# Side-chain replacements in a nanobody against UPF0213 protein C3430_21400

The target is UPF0213 protein C3430_21400 from Gammaproteobacteria, or possibly one domain of it. Its site consists of a stretch of β-strand and the helices and loops nearby.

Target sequence: MTSWYLYLIRTADNMLYTGITTDVERRYKQHQSGKGAKALRGKGELTLAFSAPVGDRSLALRVEYRIKKLTKRQKEQLVAEGEGFAALVSSLQTPALKND

The binder is a 123-residue nanobody with this starting sequence: EVQLVESGGGLVKPGGSLRLSCAASGFSVNTRVMAWFRQAPGKEREFVSAIKLDGNTYYADSVKGRFTISRDNAKNSLYLQMNSLRAEDTAVYYCAAPRASYGFYRASPEDVWGQGTLVTVSS

Predicted complex (target, then binder):
């Protein structure tokens, strides 16, 4: 079972980029080398600010969408504290529905 | 293959110093929170210290001011400098790499753990 992770990358101009991946170290190195997201190219030194497991790809996409809507301050709070992340992920999981 | 190997444990007198090392392989120490835990006989494994991805460090109150965590990215290693050692510091010390960058104060079986190195503080 491959778990998807949500991660935040901090740019040299102090912005936070949101992404998902199954291998955070590999994806981070791709971004550092300029082979990753176009949005991160030319942004100077990149650092990994947050990483946490989420679950399957569908859940990770939903979590990514919610995290991308956060303000800079809210993302900084996530980086600093992190404890609310598990609750957010749990709130986005839909229980299995009965057969219709 | 992900591994953590601790070394540097031993017997030391109260007031003495000891430096623990943890060599990591299969991942880079700067892409995860790295932590030290310890377990005394008959007790639960307890948090000692952590260093986050950004380099900020954290310590249990019982070791603050006496222990210093550090990492060396070039050697892919984590260290714990232990000064002013006391009998209550006697424990097996474990290196750990938590799966998440939060909640690292609690030991989790899903984290990456070393085998441990014994520190004995005795007269």
């Amino acid at each position: 079972m491959t778990s998807w992770y949500l991660y935040l990358i901090r740019t040299a101009d102090n912005m936070l980029y949101t992404g998902i991946t199954t291998d955070v170290e590999r994806r981070y190195k791709q971004h550092q080398s300029g082979k990753g997201a176009k949005a991160l190219r030319g942004k100077g030194e990149l650092t990994l600010a947050f990483s946490a497991p989420v679950g399957d790809r569908s859940l990770a996409l939903r979590v990514e969408y919610r995290i991308k809507k956060l303000t800079k301050r809210q993302k900084e709070q996530l980086v600093a504290e992190g404890e609310g992340f598990a609750a957010l992920v749990s709130s986005l999981q839909t229980p299995a529905l009965k057969n219709d | 293959e992900v591994q953590l190997v601790e070394s540097g444990g031993g017997l030391v007198k109260p007031g003495g110093s000891l430096r623990l090392s943890c060599a990591a392989s299969g991942f880079s120490v700067n892409t995860r929170v790295m932590a030290w835990f310890r377990q005394a006989p008959g007790k639960e494994r307890e948090f000692v210290s952590a260093i986050k991805l950004d380099g900020n460090t954290y310590y249990a109150d019982s070791v603050k001011g006496r222990f210093t965590i550090s990492r060396d990215n070039a050697k892919n290693s984590l260290y714990l400098q232990m000064n002013s050692l006391r009998a209550e510091d006697t424990a097996v010390y474990y290196c750990a790499a938590p799966r998440a960058s939060y909640g690292f104060y609690r030991a989790s079986p899903e984290d990456v753990w070393g085998q441990g190195t014994l520190v004995t503080v005795s007269s």

All structures and binding effects described here are predicted, and none is measured. Numbering runs sequentially along each chain and follows no antibody scheme.

At the start, the binder's CDR1 loop meets target E25 and Y28, and CDR2 reaches target L48 and V79. CDR3 lies along target F50 to P53 and extends toward F85. Each round makes replacements in the parent, the best design up to that point.

Round 1. S101R+Y102R sends predicted binding sharply downward. In the parent, S101 pairs backbone to backbone with target S51 and adds a side-chain hydrogen bond, while Y102 rests against target F50, A52, G82, E83 and F85. The variant cannot be placed reliably. Two long cations probably suit this largely nonpolar patch poorly, though their effects are not separated.

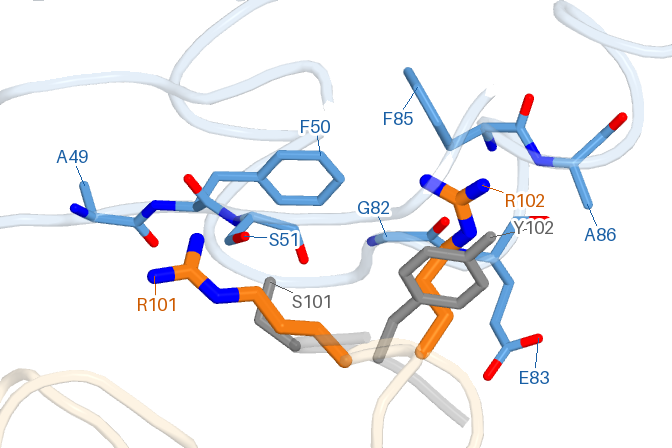
S101R+Y102R laid onto the parent's pose near target F50, S51 and F85, with old side chains gray, new ones orange and target residues blue. The close-ups each come from a single predicted structure, whose polar contacts are dashed; the discussion ignores those that don't recur across predictions.

Round 2. In the presence of K52M, predicted binding appears greatly diminished. Binder K52 donates a hydrogen bond to the backbone of target V79. Methionine has similar reach but no side-chain donor, which may explain why no dependable complex emerges.

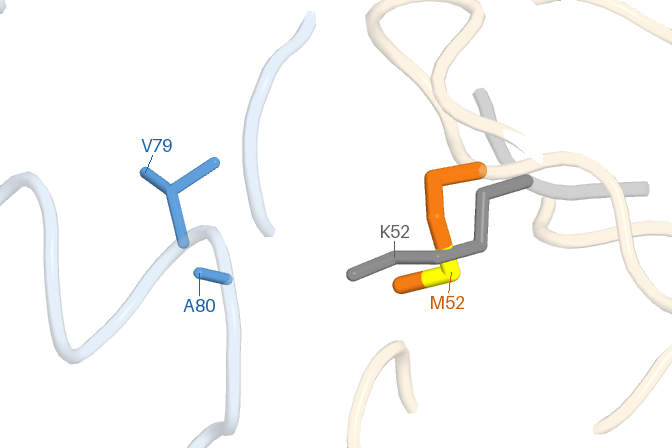
K52M beside target V79 and A80.

Round 3. The S28F+K52M variant is predicted to underperform the parent. Binder F28 gives up serine's side-chain hydrogen bond to target E25, keeps the backbone one, and lies against target E25 and K29. Binder M52 makes no lasting contact. The decline is smaller than with K52M alone, suggesting that the ring partly compensates.

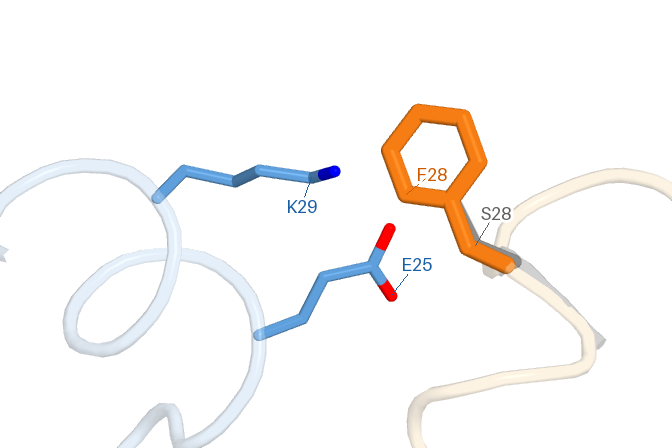
S28F beside target E25 and K29.

Round 4. F27K+A100W renders the binder far less potent in the prediction. In the parent, F27 only grazes target E25, while A100 sits against target A52. The variant has no trustworthy binding position. Tryptophan may crowd the target strand, or lysine may unsettle CDR1.

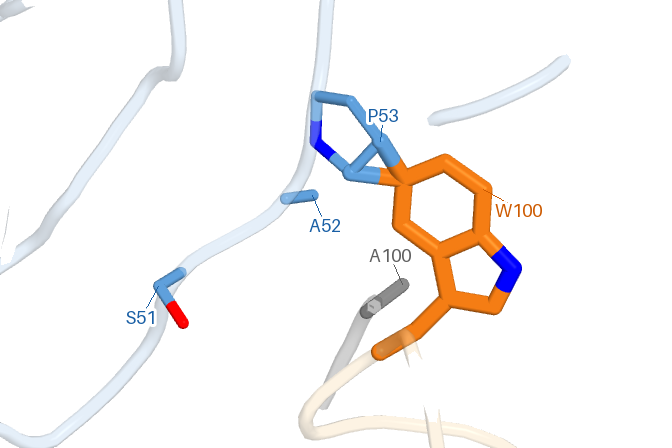
A100W near target S51, A52 and P53.

Round 5. With S28Y+Y102V in place, modelled binding is much weaker than for the parent. The replacements remove the serine hydroxyl that bonds to target E25 and the ring that spans target F50 and F85, and no reliable complex results. Valine is plausibly too short for that span, although either change could contribute.

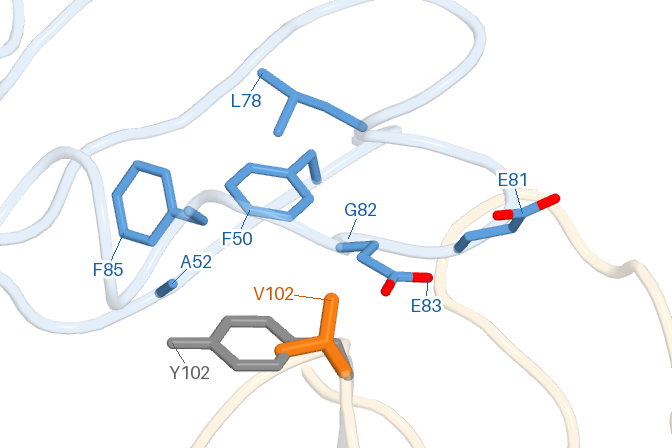
Y102V among target F50, A52, G82 and F85.

Round 6. T31I+Y105R moves predicted binding upward, and the variant becomes the parent. Binder I31 loses threonine's hydrogen bond to target E25 but still rests on E25 and Y28. Binder R105 brushes target E81, where tyrosine had no steady contact, and binder Y102 now touches E81 too. Nonpolar packing or charge attraction could account for the gain.

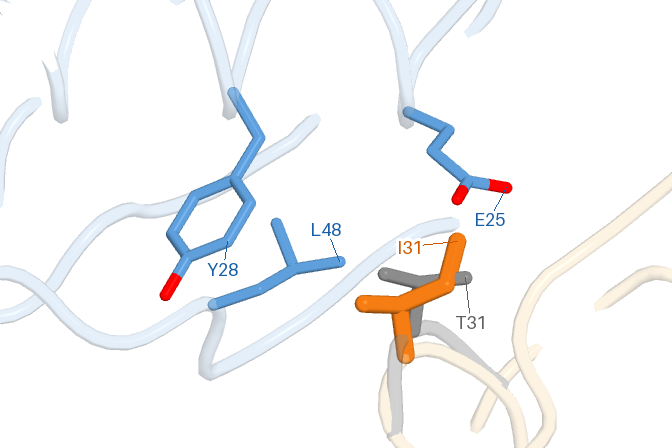
T31I near target E25, Y28 and L48.

Round 7. With L53Y+R99G present, computed binding appears diminished. Binder Y53 extends leucine's contact with target L48 to A49, but G99 trades arginine's packing against target P53 for glancing contacts. Binder K52 also loses a hydrogen bond to the target A80 backbone, and binder Y102 leaves target E81. These losses seem to outweigh the added contact.

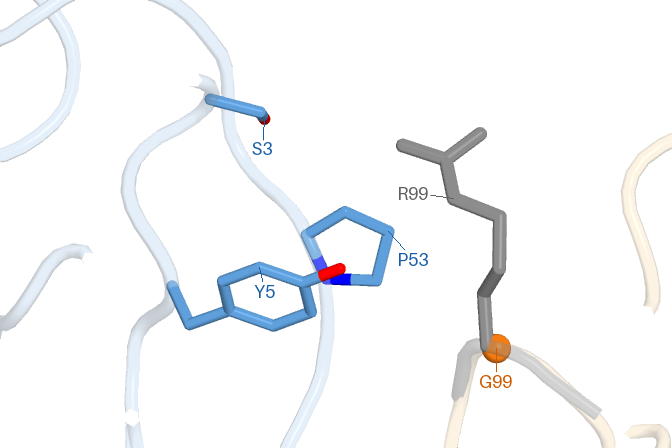
R99G near target S3, Y5 and P53.

Round 8. The V29I+S101G variant falls far short of the parent in predicted binding. The parent's V29 has no steady target contact, whereas its S101 bonds to the target S51 backbone. The variant finds no convincing placement. Glycine removes the hydroxyl and may loosen the backbone pairing, though an internal effect of isoleucine remains possible.

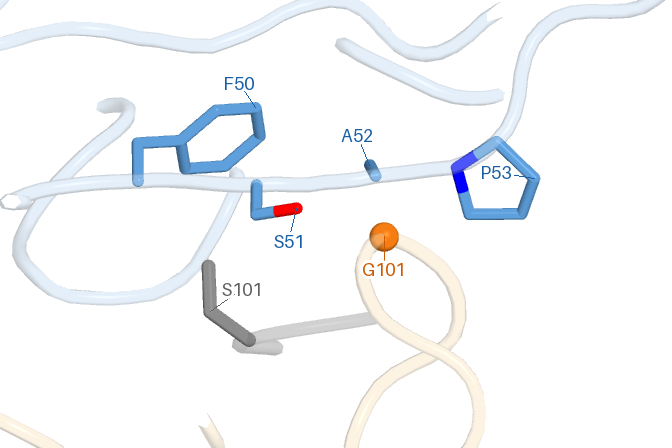
S101G laid onto the parent's pose along target F50 to P53.

Round 9. F27Y is expected to render the binder less potent. Either ring only skims target E25, but neighbouring binder S28 loses its backbone hydrogen bond to that residue. The added hydroxyl may shift CDR1, so that a peripheral change costs a contact next door.

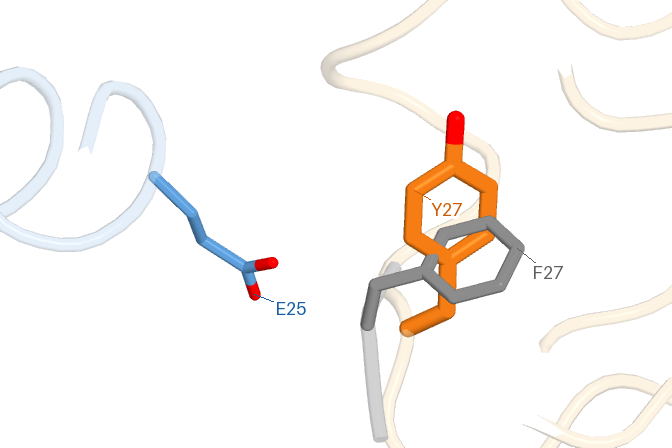
F27Y beside target E25.

Round 10. With Y102L in place, predicted binding is far weaker than for the parent. Binder Y102 covers target F50, A52, E81, G82 and F85, and with leucine the complex becomes uncertain. This single replacement suggests that hydrophobicity is not enough, and that the patch needs tyrosine's flat ring, reach or hydroxyl.

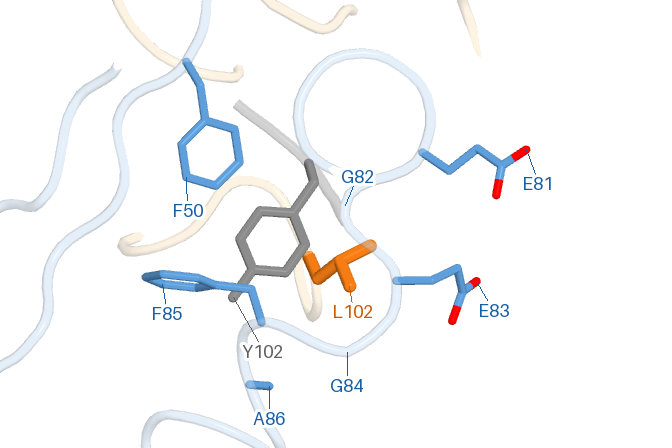
Y102L among target F50, E81, G82 and F85.

Round 11. I31Y moves predicted binding in neither direction, and the parent is kept. Tyrosine retains contact with target E25 and Y28 and adds K29 and L48, while binder L53 gains target F50. Binder S28, however, loses its side-chain hydrogen bond to target E25, which may cancel the broader packing.

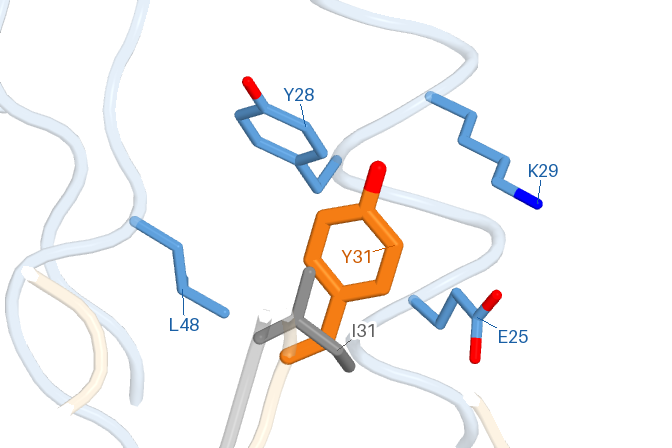
I31Y near target E25, Y28, K29 and L48.

Round 12. In the presence of S101G+G103F, modelled binding appears severely diminished. The serine that bonds to target S51 is again removed, and a bulky ring replaces a glycine with no steady target contact. No reliable arrangement is found. Both S101G variants fare badly, which implicates the serine without isolating it.

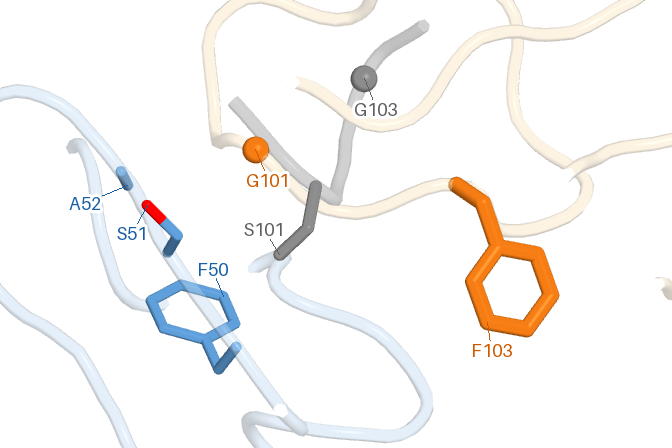
S101G+G103F near target F50, S51 and A52.

Round 13. The S28Y+Y102R variant is predicted to underperform the parent by a wide margin. It lacks both the serine that bonds to target E25 and the ring against target F50 and F85, and its position on the target is unresolved. Given round 10, losing binder Y102 could be explanation enough.

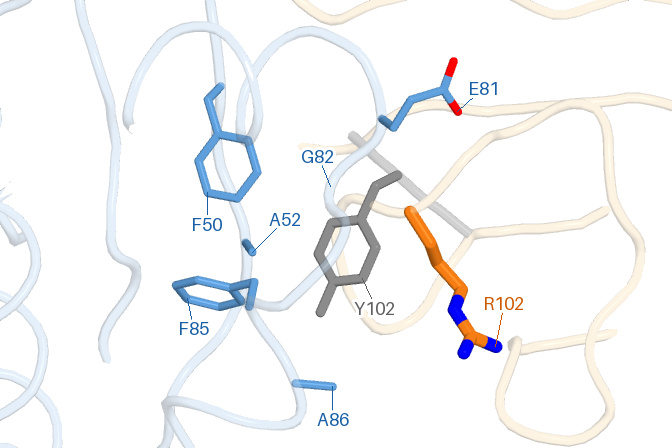
Y102R among target F50, A52, E81 and F85.

Round 14. I31L+T57P renders the binder more potent in the prediction, and both replacements are carried forward. Binder L31 keeps target E25 and Y28 and also reaches L48, while binder L53 gains target F50. Binder position 57 has no steady contact before or after. Better nonpolar packing may outweigh the loss of binder K52's hydrogen bond to target V79, but the two replacements cannot be credited separately.

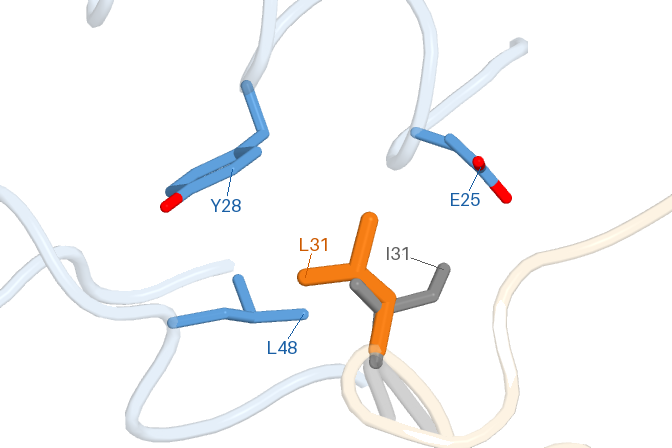
I31L near target E25, Y28 and L48.

Round 15. With L53M in place, predicted binding is stronger than for the parent, which this variant succeeds. Methionine lies against the same target residues as leucine, namely L48, A49 and F50, and binder K52 regains its hydrogen bond to the target V79 backbone. The flexible, unbranched chain may fit the strand in a way that lets both contacts coexist.

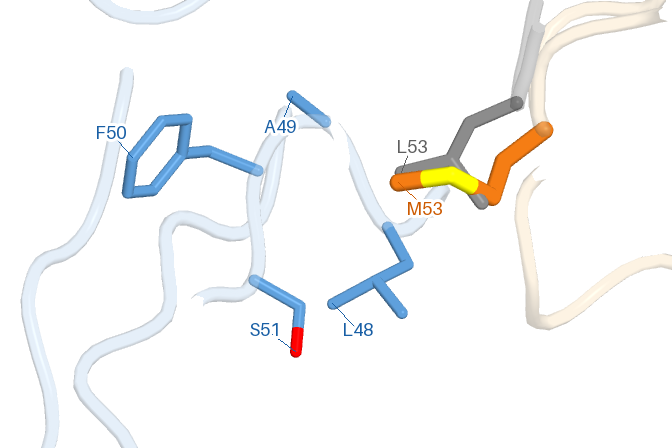
L53M along target L48, A49, F50 and S51.

Round 16. S28I+M53I takes computed binding steeply downward. Binder I28 keeps the backbone hydrogen bond to target E25 but exchanges the side-chain one for packing. Binder I53 touches only target L48, losing A49 and F50, and the parent's salt bridge from R105 to target E81 disappears. The shorter, β-branched isoleucine probably covers the strand poorly, though both replacements may share the cost.

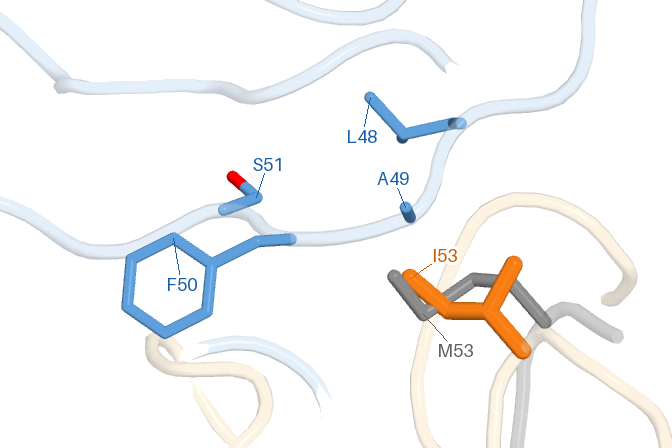
M53I along target L48, A49, F50 and S51.

Round 17. In the presence of L31T+P57T, predicted binding appears essentially unaffected, so the parent stays. Binder T31 keeps leucine's contacts with target E25, Y28 and L48 and restores a hydrogen bond to E25, while binder T57 makes no steady contact. Binder S28 gains a hydrogen bond to target K29, and binder M53 loses target A49. This variant differs from the start only by L53M+Y105R, suggesting that those two replacements suffice for most of the gain.

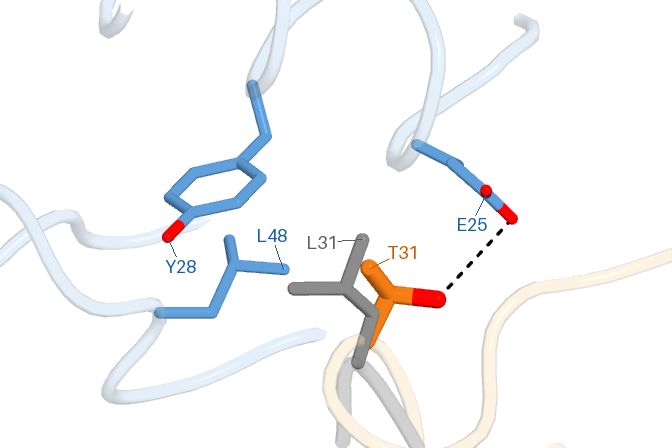
L31T near target E25, Y28 and L48.

The best design comes from round 15 and carries T31L+L53M+T57P+Y105R. It is predicted to bind far better than the starting nanobody, with a confidently modelled interface.

Final sequence: EVQLVESGGGLVKPGGSLRLSCAASGFSVNLRVMAWFRQAPGKEREFVSAIKMDGNPYYADSVKGRFTISRDNAKNSLYLQMNSLRAEDTAVYYCAAPRASYGFRRASPEDVWGQGTLVTVSS

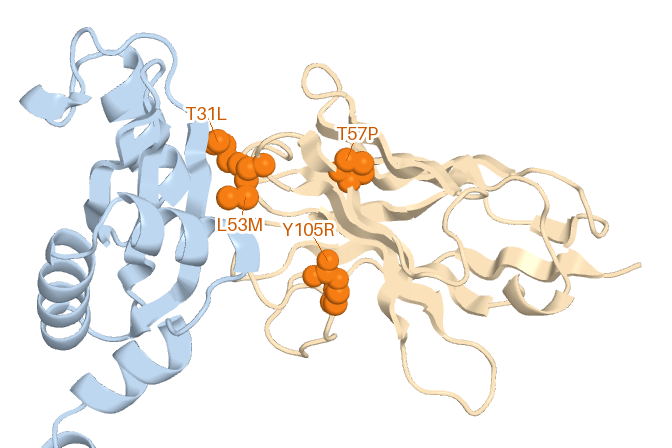
The whole final complex, with the target pale blue, the binder pale orange and side chains that differ from the start as orange spheres.

Against this target, the predictions favor a CDR3 that follows the strand, with a small A100 against target A52, S101 bonded to the target S51 backbone, and Y102 across target F50 and F85. Binder arginines flank this core, R99 resting on target P53 and R105 pairing with target E81. In CDR2 they favor a lysine donor at 52 for the backbone of target V79 and A80, and a flexible methionine at 53 along target L48 to F50. In CDR1 they favor keeping F27, and S28 with its hydrogen bonds to target E25, while position 31 accepts several side chains that pack against target Y28.

The clearest replacements to avoid are Y102L, K52M and, less severely, F27Y, each of which lowers predicted binding alone. Bulk at binder position 100, glycine at 99 or 101, arginine at 101 or 102, valine at 102, and isoleucine or tyrosine at 53 also look unfavorable, though that evidence comes only from paired replacements.